A nanobody against bacterial arsenate reductase

The starting design is a nanobody of 121 residues whose three binding loops (CDRs) and framework lie mainly against the C-terminal end of a bacterial arsenate reductase.

Target: MSEFQIYHNPRCSKSRATLALLQEHGVEPEVIPYLEQPLSAAALKRLLKKLAVPASALIRRGEPEFKAAGLHAASSEAELLAAMAAHPKLMERPVVARGERAVIGRPPENVLALLD

Starting nanobody: QVQLVESGGGLVQAGGSLRLSCAASGFISSSAYFHWYRQAPGKEREWVAAISARSGSTHYADSVKGRFTISRDNAKNTVYLQMNSLKPEDTAVYYCNVFGFPTRYSSESYWGQGTQVTVSS

This is the structural model for those sequences.
């Protein structure tokens, strides 16, 4: 089983570029199609710990679902987690995880930090 | 707080060389990666090269392999980009970036202000 996972959107250029970069370095990650297999709030919380960022850094503010869910700059951590669980399009992509660390592949080359 | 300052840019004829420097001030985690990116007018920022602070491993974009060399001087906390066989398409503002995990509970990304490289035909 690969020790790497990529939360992947094949329609997103950054997600495709990140996957390709991993493959160029001999890594074949487990591909998680998070739009079809949404993460629970608990799974998102665990992912945020690996990313070492607050939920505000993972959520996409520009999606219609953000405004429709009543979210704003002062929304709580719990509200952001619940929104991403209910609306997986709100989760920024890609996310690459290895063990207890993860990075958002924006820019894709941030994932090089996981290879060391 | 890390501050990055790029230098060494300028005007050069095609086929020429330049050496860029990125001087870092402040604490750099041993788990960090240094990157060079570039951005030409009207285009998206493009990754160029990277070097690991820990292992010294280097990585290059295909467009610069064999022409550019990234290196690091740990004593001066400075990263270099030696650019040889320059082409007009290398014309861009070059940015230094540091990305890493200074603690278990934090990540960091710092950017310099950039240095202009212009390659005339």
């Amino acid at each position: 089983m690969s020790e790497f996972q990529i939360y992947h959107n094949p329609r997103c250029s950054k997600s495709r570029a990140t996957l390709a970069l991993l493959q160029e370095h001999g890594v074949e990650p487990e591909v998680i199609p998070y739009l079809e297999q949404p993460l629970s709030a608990a799974a998102l919380k665990r992912l945020l710990k690996k990313l070492a960022v607050p939920a505000s850094a993972l959520i996409r503010r520009g999606e219609p679902e953000f405004k429709a869910a009543g979210l704003h700059a002062a929304s709580s951590e719990a509200e952001l987690l619940a929104a991403m669980a209910a609306h997986p399009k709100l989760m920024e992509r890609p996310v690459v995880a290895r063990g207890e660390r993860a990075v958002i592949g924006r820019p894709p080359e941030n994932v090089l930090a996981l290879l060391d | 707080q890390v501050q990055l300052v790029e230098s060494g840019g300028g005007l050069v004829q095609a086929g020429g060389s330049l050496r860029l420097s990125c001087a870092a001030s402040g604490f750099i985690s041993s788990s960090a990666y240094f990157h060079w990116y570039r951005q030409a007018p009207g285009k998206e920022r493009e990754w160029v090269a990277a070097i690991s602070a820990r292992s010294g491993s280097t990585h290059y974009a295909d467009s610069v392999k064999g022409r550019f060399t990234i290196s690091r001087d740990n004593a001066k906390n400075t990263v270099y980009l030696q650019m040889n066989s320059l082409k007009p398409e290398d014309t861009a503002v070059y940015y230094c970036n540091v990305f890493g995990f200074p603690t278990r509970y934090s990540s960091e990304s710092y950017w310099g202000q950039g240095t202009q490289v212009t390659v005339s035909s």

Numbering is sequential along each chain, with no antibody scheme. The nanobody's Phe99 and Phe101 cover a patch around the target's strand residue Val103, while its Tyr33, His35 and His59 line the target's last helix. Its framework residues Tyr37 and Trp47 meet the target's Pro107 and Glu109, respectively.

Every structure and binding effect here is computed rather than measured. Each mutant is made from the best design so far, the incumbent, and compared with it. Mutations are always in the nanobody, and the residues they touch are the target's.

Problem: Tyr33 in CDR1 lies against Leu112, Ala113 and Asp116, hydrogen-bonding to the last. Phe99 in CDR3 covers Val103, Asn110 and Ala113. Does Tyr33Gln + Phe99Leu tend to improve or spoil predicted binding?

Solution: It tends to spoil it badly, leaving no reliable pose. Losing two rings probably removes too much packing, though their shares cannot be separated.

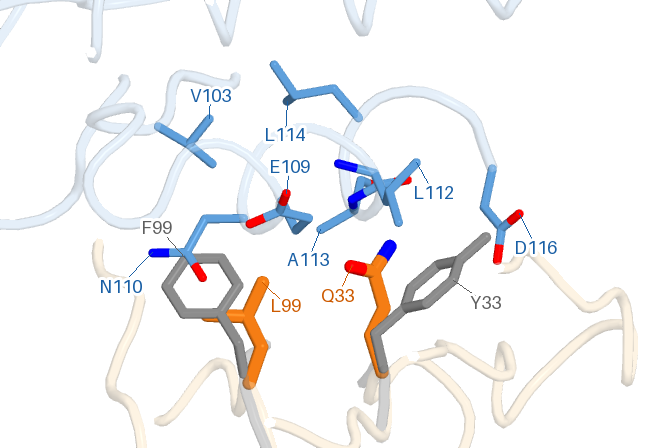
Tyr33Gln + Phe99Leu overlaid on the incumbent's pose near Val103, Leu112 and Asp116, with old side chains gray, new ones orange and target residues blue. Dashes in these pictures mark polar contacts in a single prediction; the text goes by what most predictions agree on, which may be fewer bonds.

Problem: Ser57 in CDR2 and Glu108 in CDR3 have no steady partners, unlike Phe99. With Ser57Thr + Phe99Leu + Glu108Ala, should we expect improvement?

Solution: No, expect a steep decline and an uncertain placement. Phe99Leu is the likeliest cause, since it alone alters an established contact.

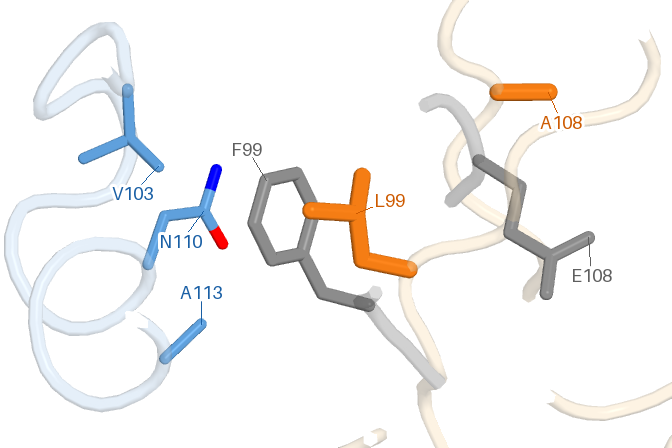
Phe99Leu and Glu108Ala overlaid on the incumbent's pose, with Val103, Asn110 and Ala113.

Problem: Ser52 in CDR2 hydrogen-bonds to Asp116. Does Ser52Thr strengthen or weaken the modelled complex?

Solution: It weakens it greatly, and no dependable pose emerges. Threonine keeps the hydroxyl, but its extra methyl may crowd the site or misdirect the bond.

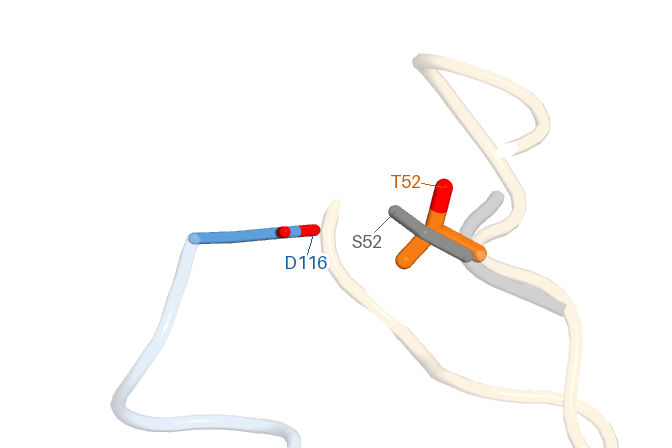
Ser52Thr overlaid on the incumbent's pose beside Asp116.

Problem: Ala50 in CDR2 grazes Leu112, and Phe101 in CDR3 rests on Arg101 and Val103. Is Ala50Phe + Phe101Ile predicted to bind more strongly?

Solution: No, it appears to bind more weakly, with its position unresolved. There may be too little room for a ring at 50, or too little coverage without one at 101.

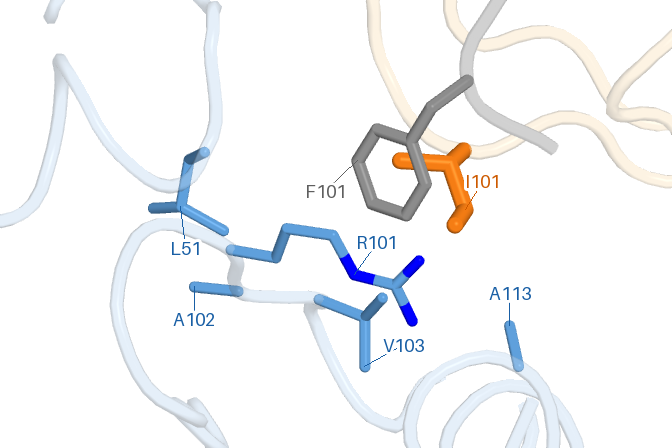
Phe101Ile near Arg101 and Val103.

Problem: Arg54 and Ser55 in CDR2 brush Asp116, while Phe101 sits on Arg101 and Val103. How is predicted binding affected by Arg54Asn + Ser55Lys + Phe101Trp?

Solution: Positively, and this mutant becomes the incumbent. Trp101 keeps both partners and adds Ala113 and Leu114, whereas Asn54 has no steady contact and Lys55 only skims Asp116. The larger ring plausibly fills the hydrophobic patch between strand and helix, but it is not tested alone.

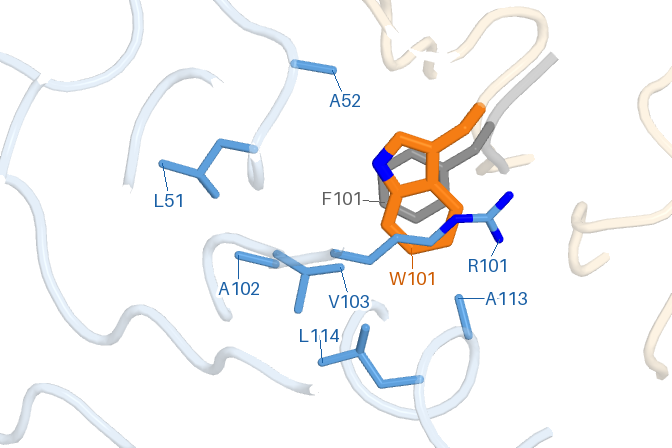
Phe101Trp with Arg101, Val103, Ala113 and Leu114.

Problem: His35 in CDR1 leans on Glu109, and Phe99 covers Val103, Asn110 and Ala113. Does His35Asn + Phe99Ser tend to improve or spoil predicted binding?

Solution: It tends to spoil it severely, and the nanobody finds no clear position. Two smaller polar side chains probably leave the interface underfilled.

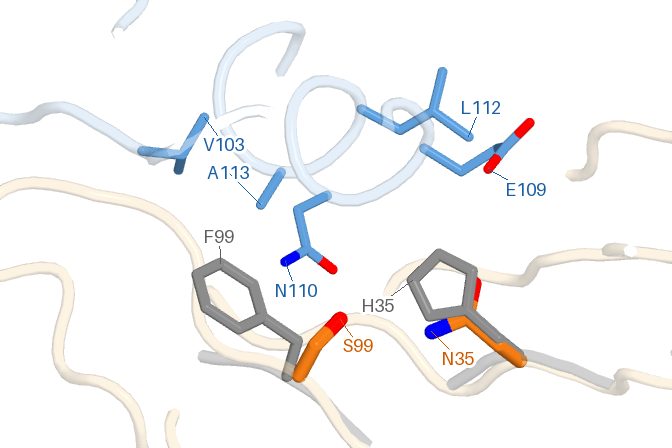
His35Asn + Phe99Ser overlaid on the incumbent's pose near Val103, Glu109 and Asn110.

Problem: Phe99 and Trp101 share Val103 and Ala113 as partners. If we introduce Phe99Leu + Trp101Phe, should we expect improvement?

Solution: No, expect a large decline, with no trustworthy pose. The starting design accommodates Phe101, so suspicion falls again on leucine at 99.

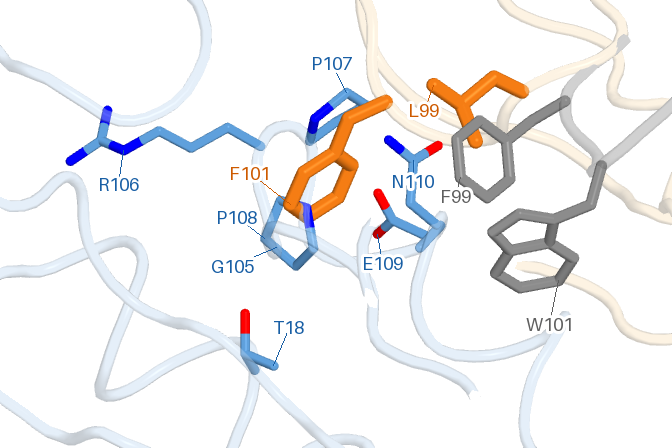
Phe99Leu + Trp101Phe overlaid on the incumbent's pose, with Arg106, Pro107 and Asn110.

Problem: Tyr33 still touches Leu112 and Ala113 and bonds to Asp116. Does Tyr33Lys strengthen or weaken the modelled complex?

Solution: It weakens it sharply, leaving the placement doubtful. Lysine could in principle pair with Asp116, but a flexible, charged chain probably suits the nonpolar Leu112 and Ala113 poorly.

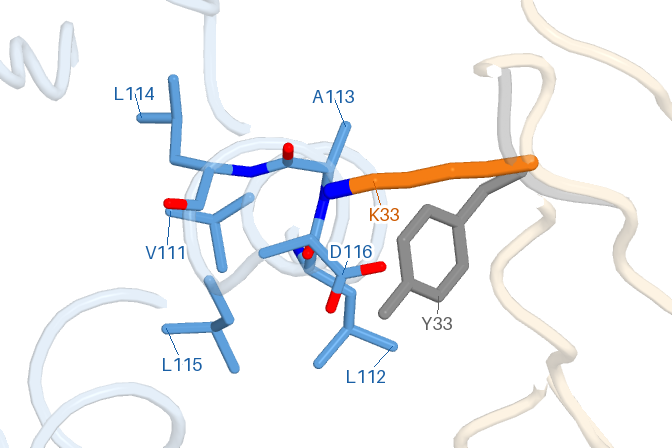
Tyr33Lys overlaid on the incumbent's pose near Leu112, Ala113 and Asp116.

Problem: His59 in CDR2 hydrogen-bonds to His25 and touches Leu112. Trp101 spans Arg101, Val103, Ala113 and Leu114, and Ser107 in CDR3 bonds to the backbones of Leu51 and Ala52. Is His59Asp + Trp101Gln + Ser107Met predicted to bind more strongly?

Solution: No, it appears far weaker and has no settled pose. Three contact sites change together, so any could be responsible.

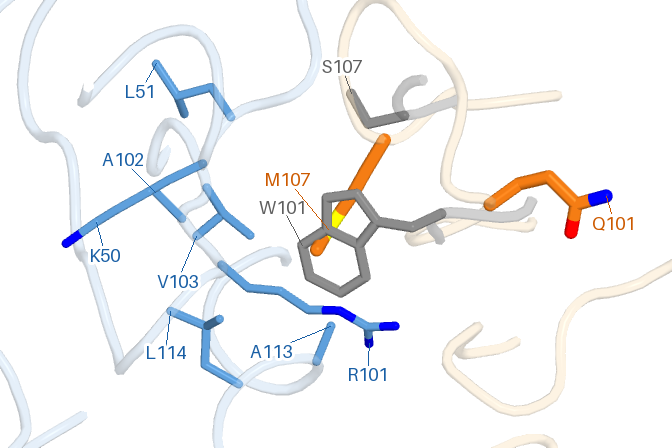
Trp101Gln and Ser107Met overlaid on the incumbent's pose near Leu51, Val103 and Leu114.

Problem: Tyr33 and Ser52 both bond to Asp116, and Ala50 just reaches Leu112. How is predicted binding affected by Tyr33Met + Ala50Trp + Ser52His?

Solution: Very negatively, with no convincing arrangement. Rings replacing two small residues may collide with the helix, so this says little about methionine itself.

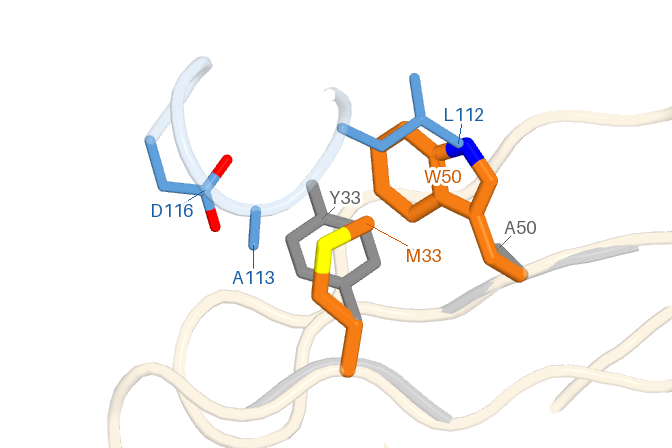
Tyr33Met and Ala50Trp overlaid on the incumbent's pose near Leu112, Ala113 and Asp116.

Problem: His59 bonds to His25 and rests against both it and Leu112. Does His59Val tend to improve or spoil predicted binding?

Solution: It tends to spoil it greatly. Val59 only grazes His25, and a new salt bridge from the nanobody's Glu44 to the target's Lys14 does not compensate. Valine seems too short here, and its side chain cannot hydrogen-bond.

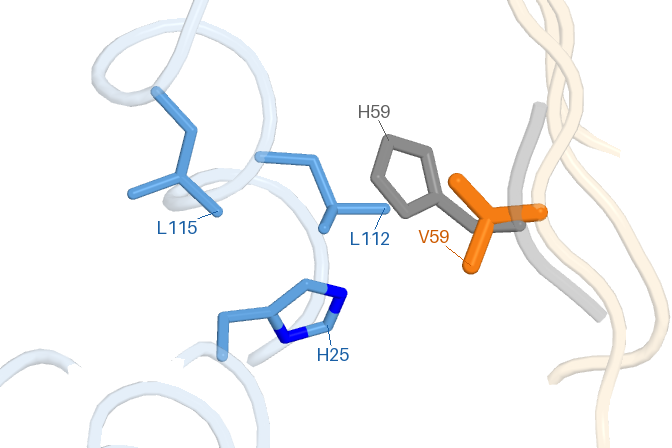
His59Val near His25 and Leu112.

Problem: Ser31 in CDR1 makes only glancing contact with Arg101. With Ser31Ala, should we expect improvement?

Solution: No, expect a major decline and no reliable pose. So light a contact does not explain the loss.

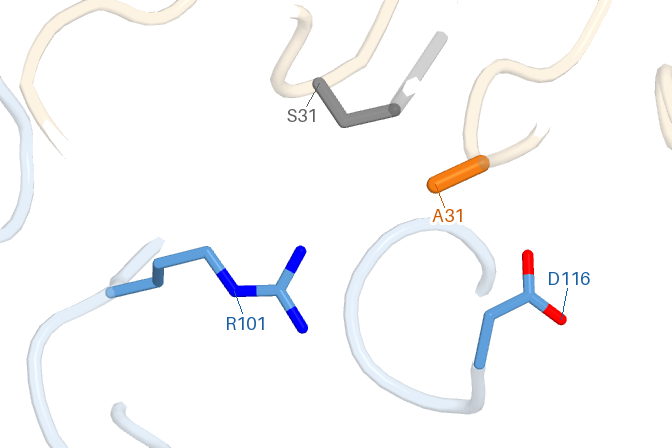
Ser31Ala with Arg101 and Asp116.

Problem: His59 meets His25 and Leu112, Phe99 covers the Val103 patch, and Arg104 in CDR3 forms a salt bridge with Glu100. Does His59Tyr + Phe99Ile + Arg104Lys strengthen or weaken the modelled complex?

Solution: It weakens it greatly, and the placement becomes uncertain. Lysine keeps the charge, so the altered shapes at 59 and 99 are likelier causes.

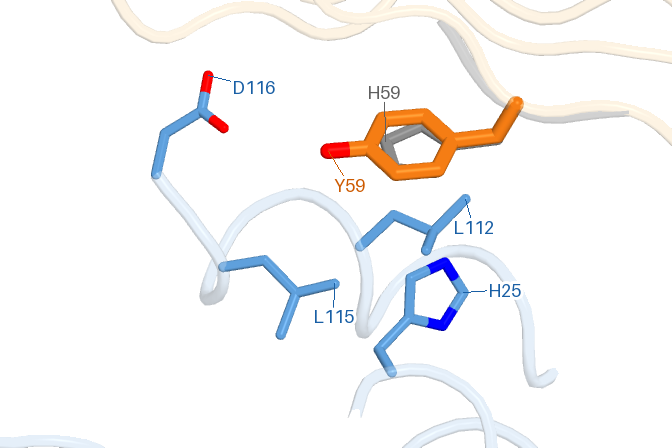
His59Tyr overlaid on the incumbent's pose near His25 and Leu112.

Problem: Tyr33 offers its ring to Leu112 and Ala113 and its hydroxyl to Asp116. Is Tyr33Ile predicted to bind more strongly?

Solution: Yes, it appears to, and it becomes the incumbent. Ile33 touches Asn110, Leu112 and Ala113, giving up Asp116. The nanobody's His35 trades Glu109 for a hydrogen bond to Asn110, its Trp47 gains Pro107, its Ala50 gains Glu109, and its His59 loses the bond to His25. A compact hydrophobic residue seems to let the helix seat better.

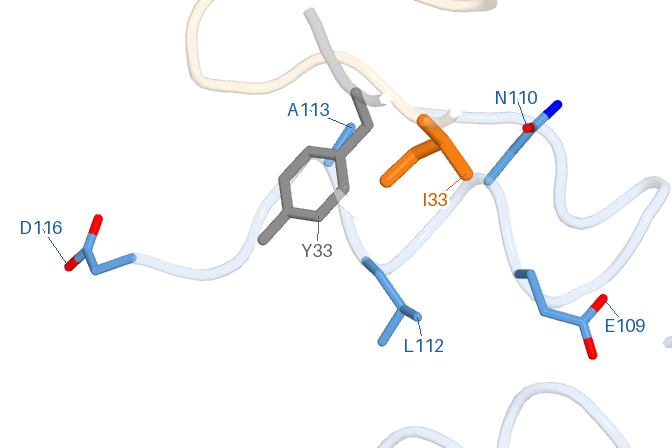
Tyr33Ile with Asn110, Leu112, Ala113 and Asp116.

Problem: Ser31 now rests on Ala113, His59 on Glu109 and Leu112, and Phe99 on its usual patch. How is predicted binding affected by Ser31Leu + His59Phe + Phe99Gln?

Solution: Very negatively, and no clear pose remains. Polar glutamine against Val103 and Ala113 is a plausible cause, though the other mutations may contribute.

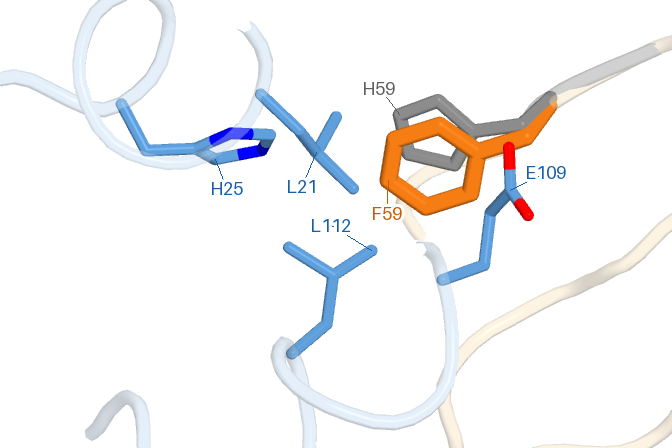
His59Phe overlaid on the incumbent's pose near His25, Glu109 and Leu112.

Problem: Ile33 contacts Asn110, Leu112 and Ala113, while Tyr105 in CDR3 brushes Ala52. Does Ile33Val + Tyr105Phe tend to improve or spoil predicted binding?

Solution: It tends to improve it, giving a new incumbent. Val33 keeps Leu112 and Ala113, and Phe105 still only brushes Ala52. The nanobody's His35, Ser52 and His59 pick up Glu109, Leu112 and Leu21, respectively. The smaller valine may let its neighbours approach, but neither mutation is tested alone.

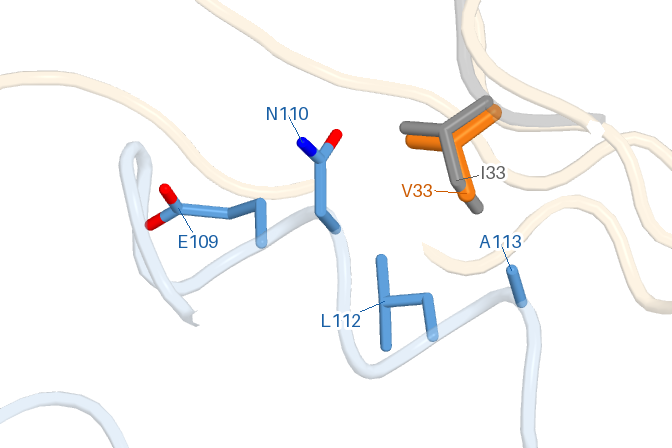
Ile33Val near Asn110, Leu112 and Ala113.

Problem: Lys55 now lies against Asp116, and Phe99 against Val103, Asn110 and Ala113. With Lys55Asn + Phe99Gly, should we expect improvement?

Solution: No, expect a steep decline. The nanobody adopts a different pose, in which Asn55 has no steady partner and Gly99 only skims Arg106, Pro107 and Asn110. Removing the ring probably removes an anchor.

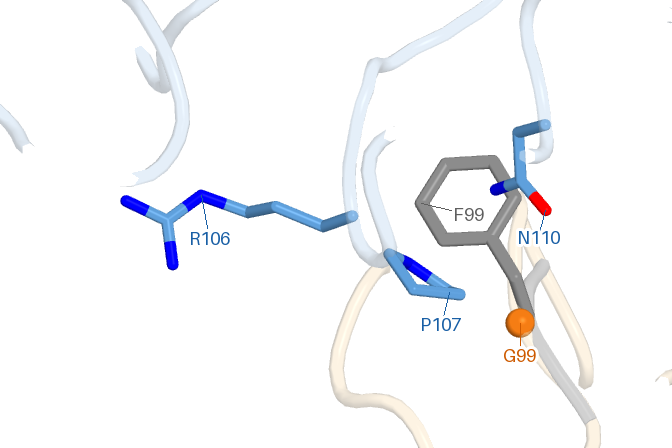
Phe99Gly near Arg106, Pro107 and Asn110, with the incumbent laid onto the mutant's pose.

Problem: Phe99 sits on Val103, Asn110 and Ala113. Does Phe99Tyr strengthen or weaken the modelled complex?

Solution: It weakens it greatly. Tyr99 keeps all three partners, but the nanobody's Ser107 loses its hydrogen bond to the Leu51 backbone. The added hydroxyl may displace CDR3, though the contacts hardly explain so large a drop.

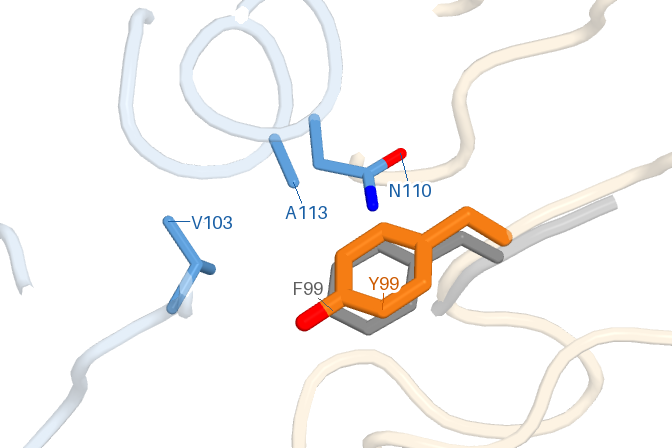
Phe99Tyr with Val103, Asn110 and Ala113.

The best design carries Tyr33Val + Arg54Asn + Ser55Lys + Phe101Trp + Tyr105Phe. It is predicted to bind far better than the start, with a confidently modelled interface.

Final nanobody: QVQLVESGGGLVQAGGSLRLSCAASGFISSSAVFHWYRQAPGKEREWVAAISANKGSTHYADSVKGRFTISRDNAKNTVYLQMNSLKPEDTAVYYCNVFGWPTRFSSESYWGQGTQVTVSS

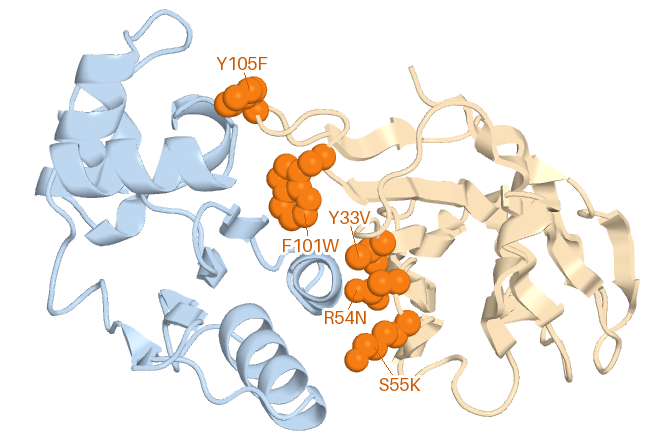
The whole final complex, with the target pale blue, the nanobody pale orange and side chains that differ from the start as orange spheres.

The predictions favor hydrophobic cover over the target's Val103, Leu112, Ala113 and Leu114. The nanobody supplies it through phenylalanine at 99, a large aromatic such as tryptophan at 101, and compact valine or isoleucine at 33.

Around this core, the favored design has hydrogen bonds from its His35 to the target's Asn110, His59 to His25, and Asn54 and Ser107 to the backbones of Leu115 and Leu51. Its Trp47 covers the target's Pro107 and Glu109, and its Lys55 meets Asp116.

The predictions argue against replacing the nanobody's Phe99, even with tyrosine, and against lysine at 33 or valine at 59. They favor retaining serine at 31 and 52 and, more tentatively, keeping position 50 small.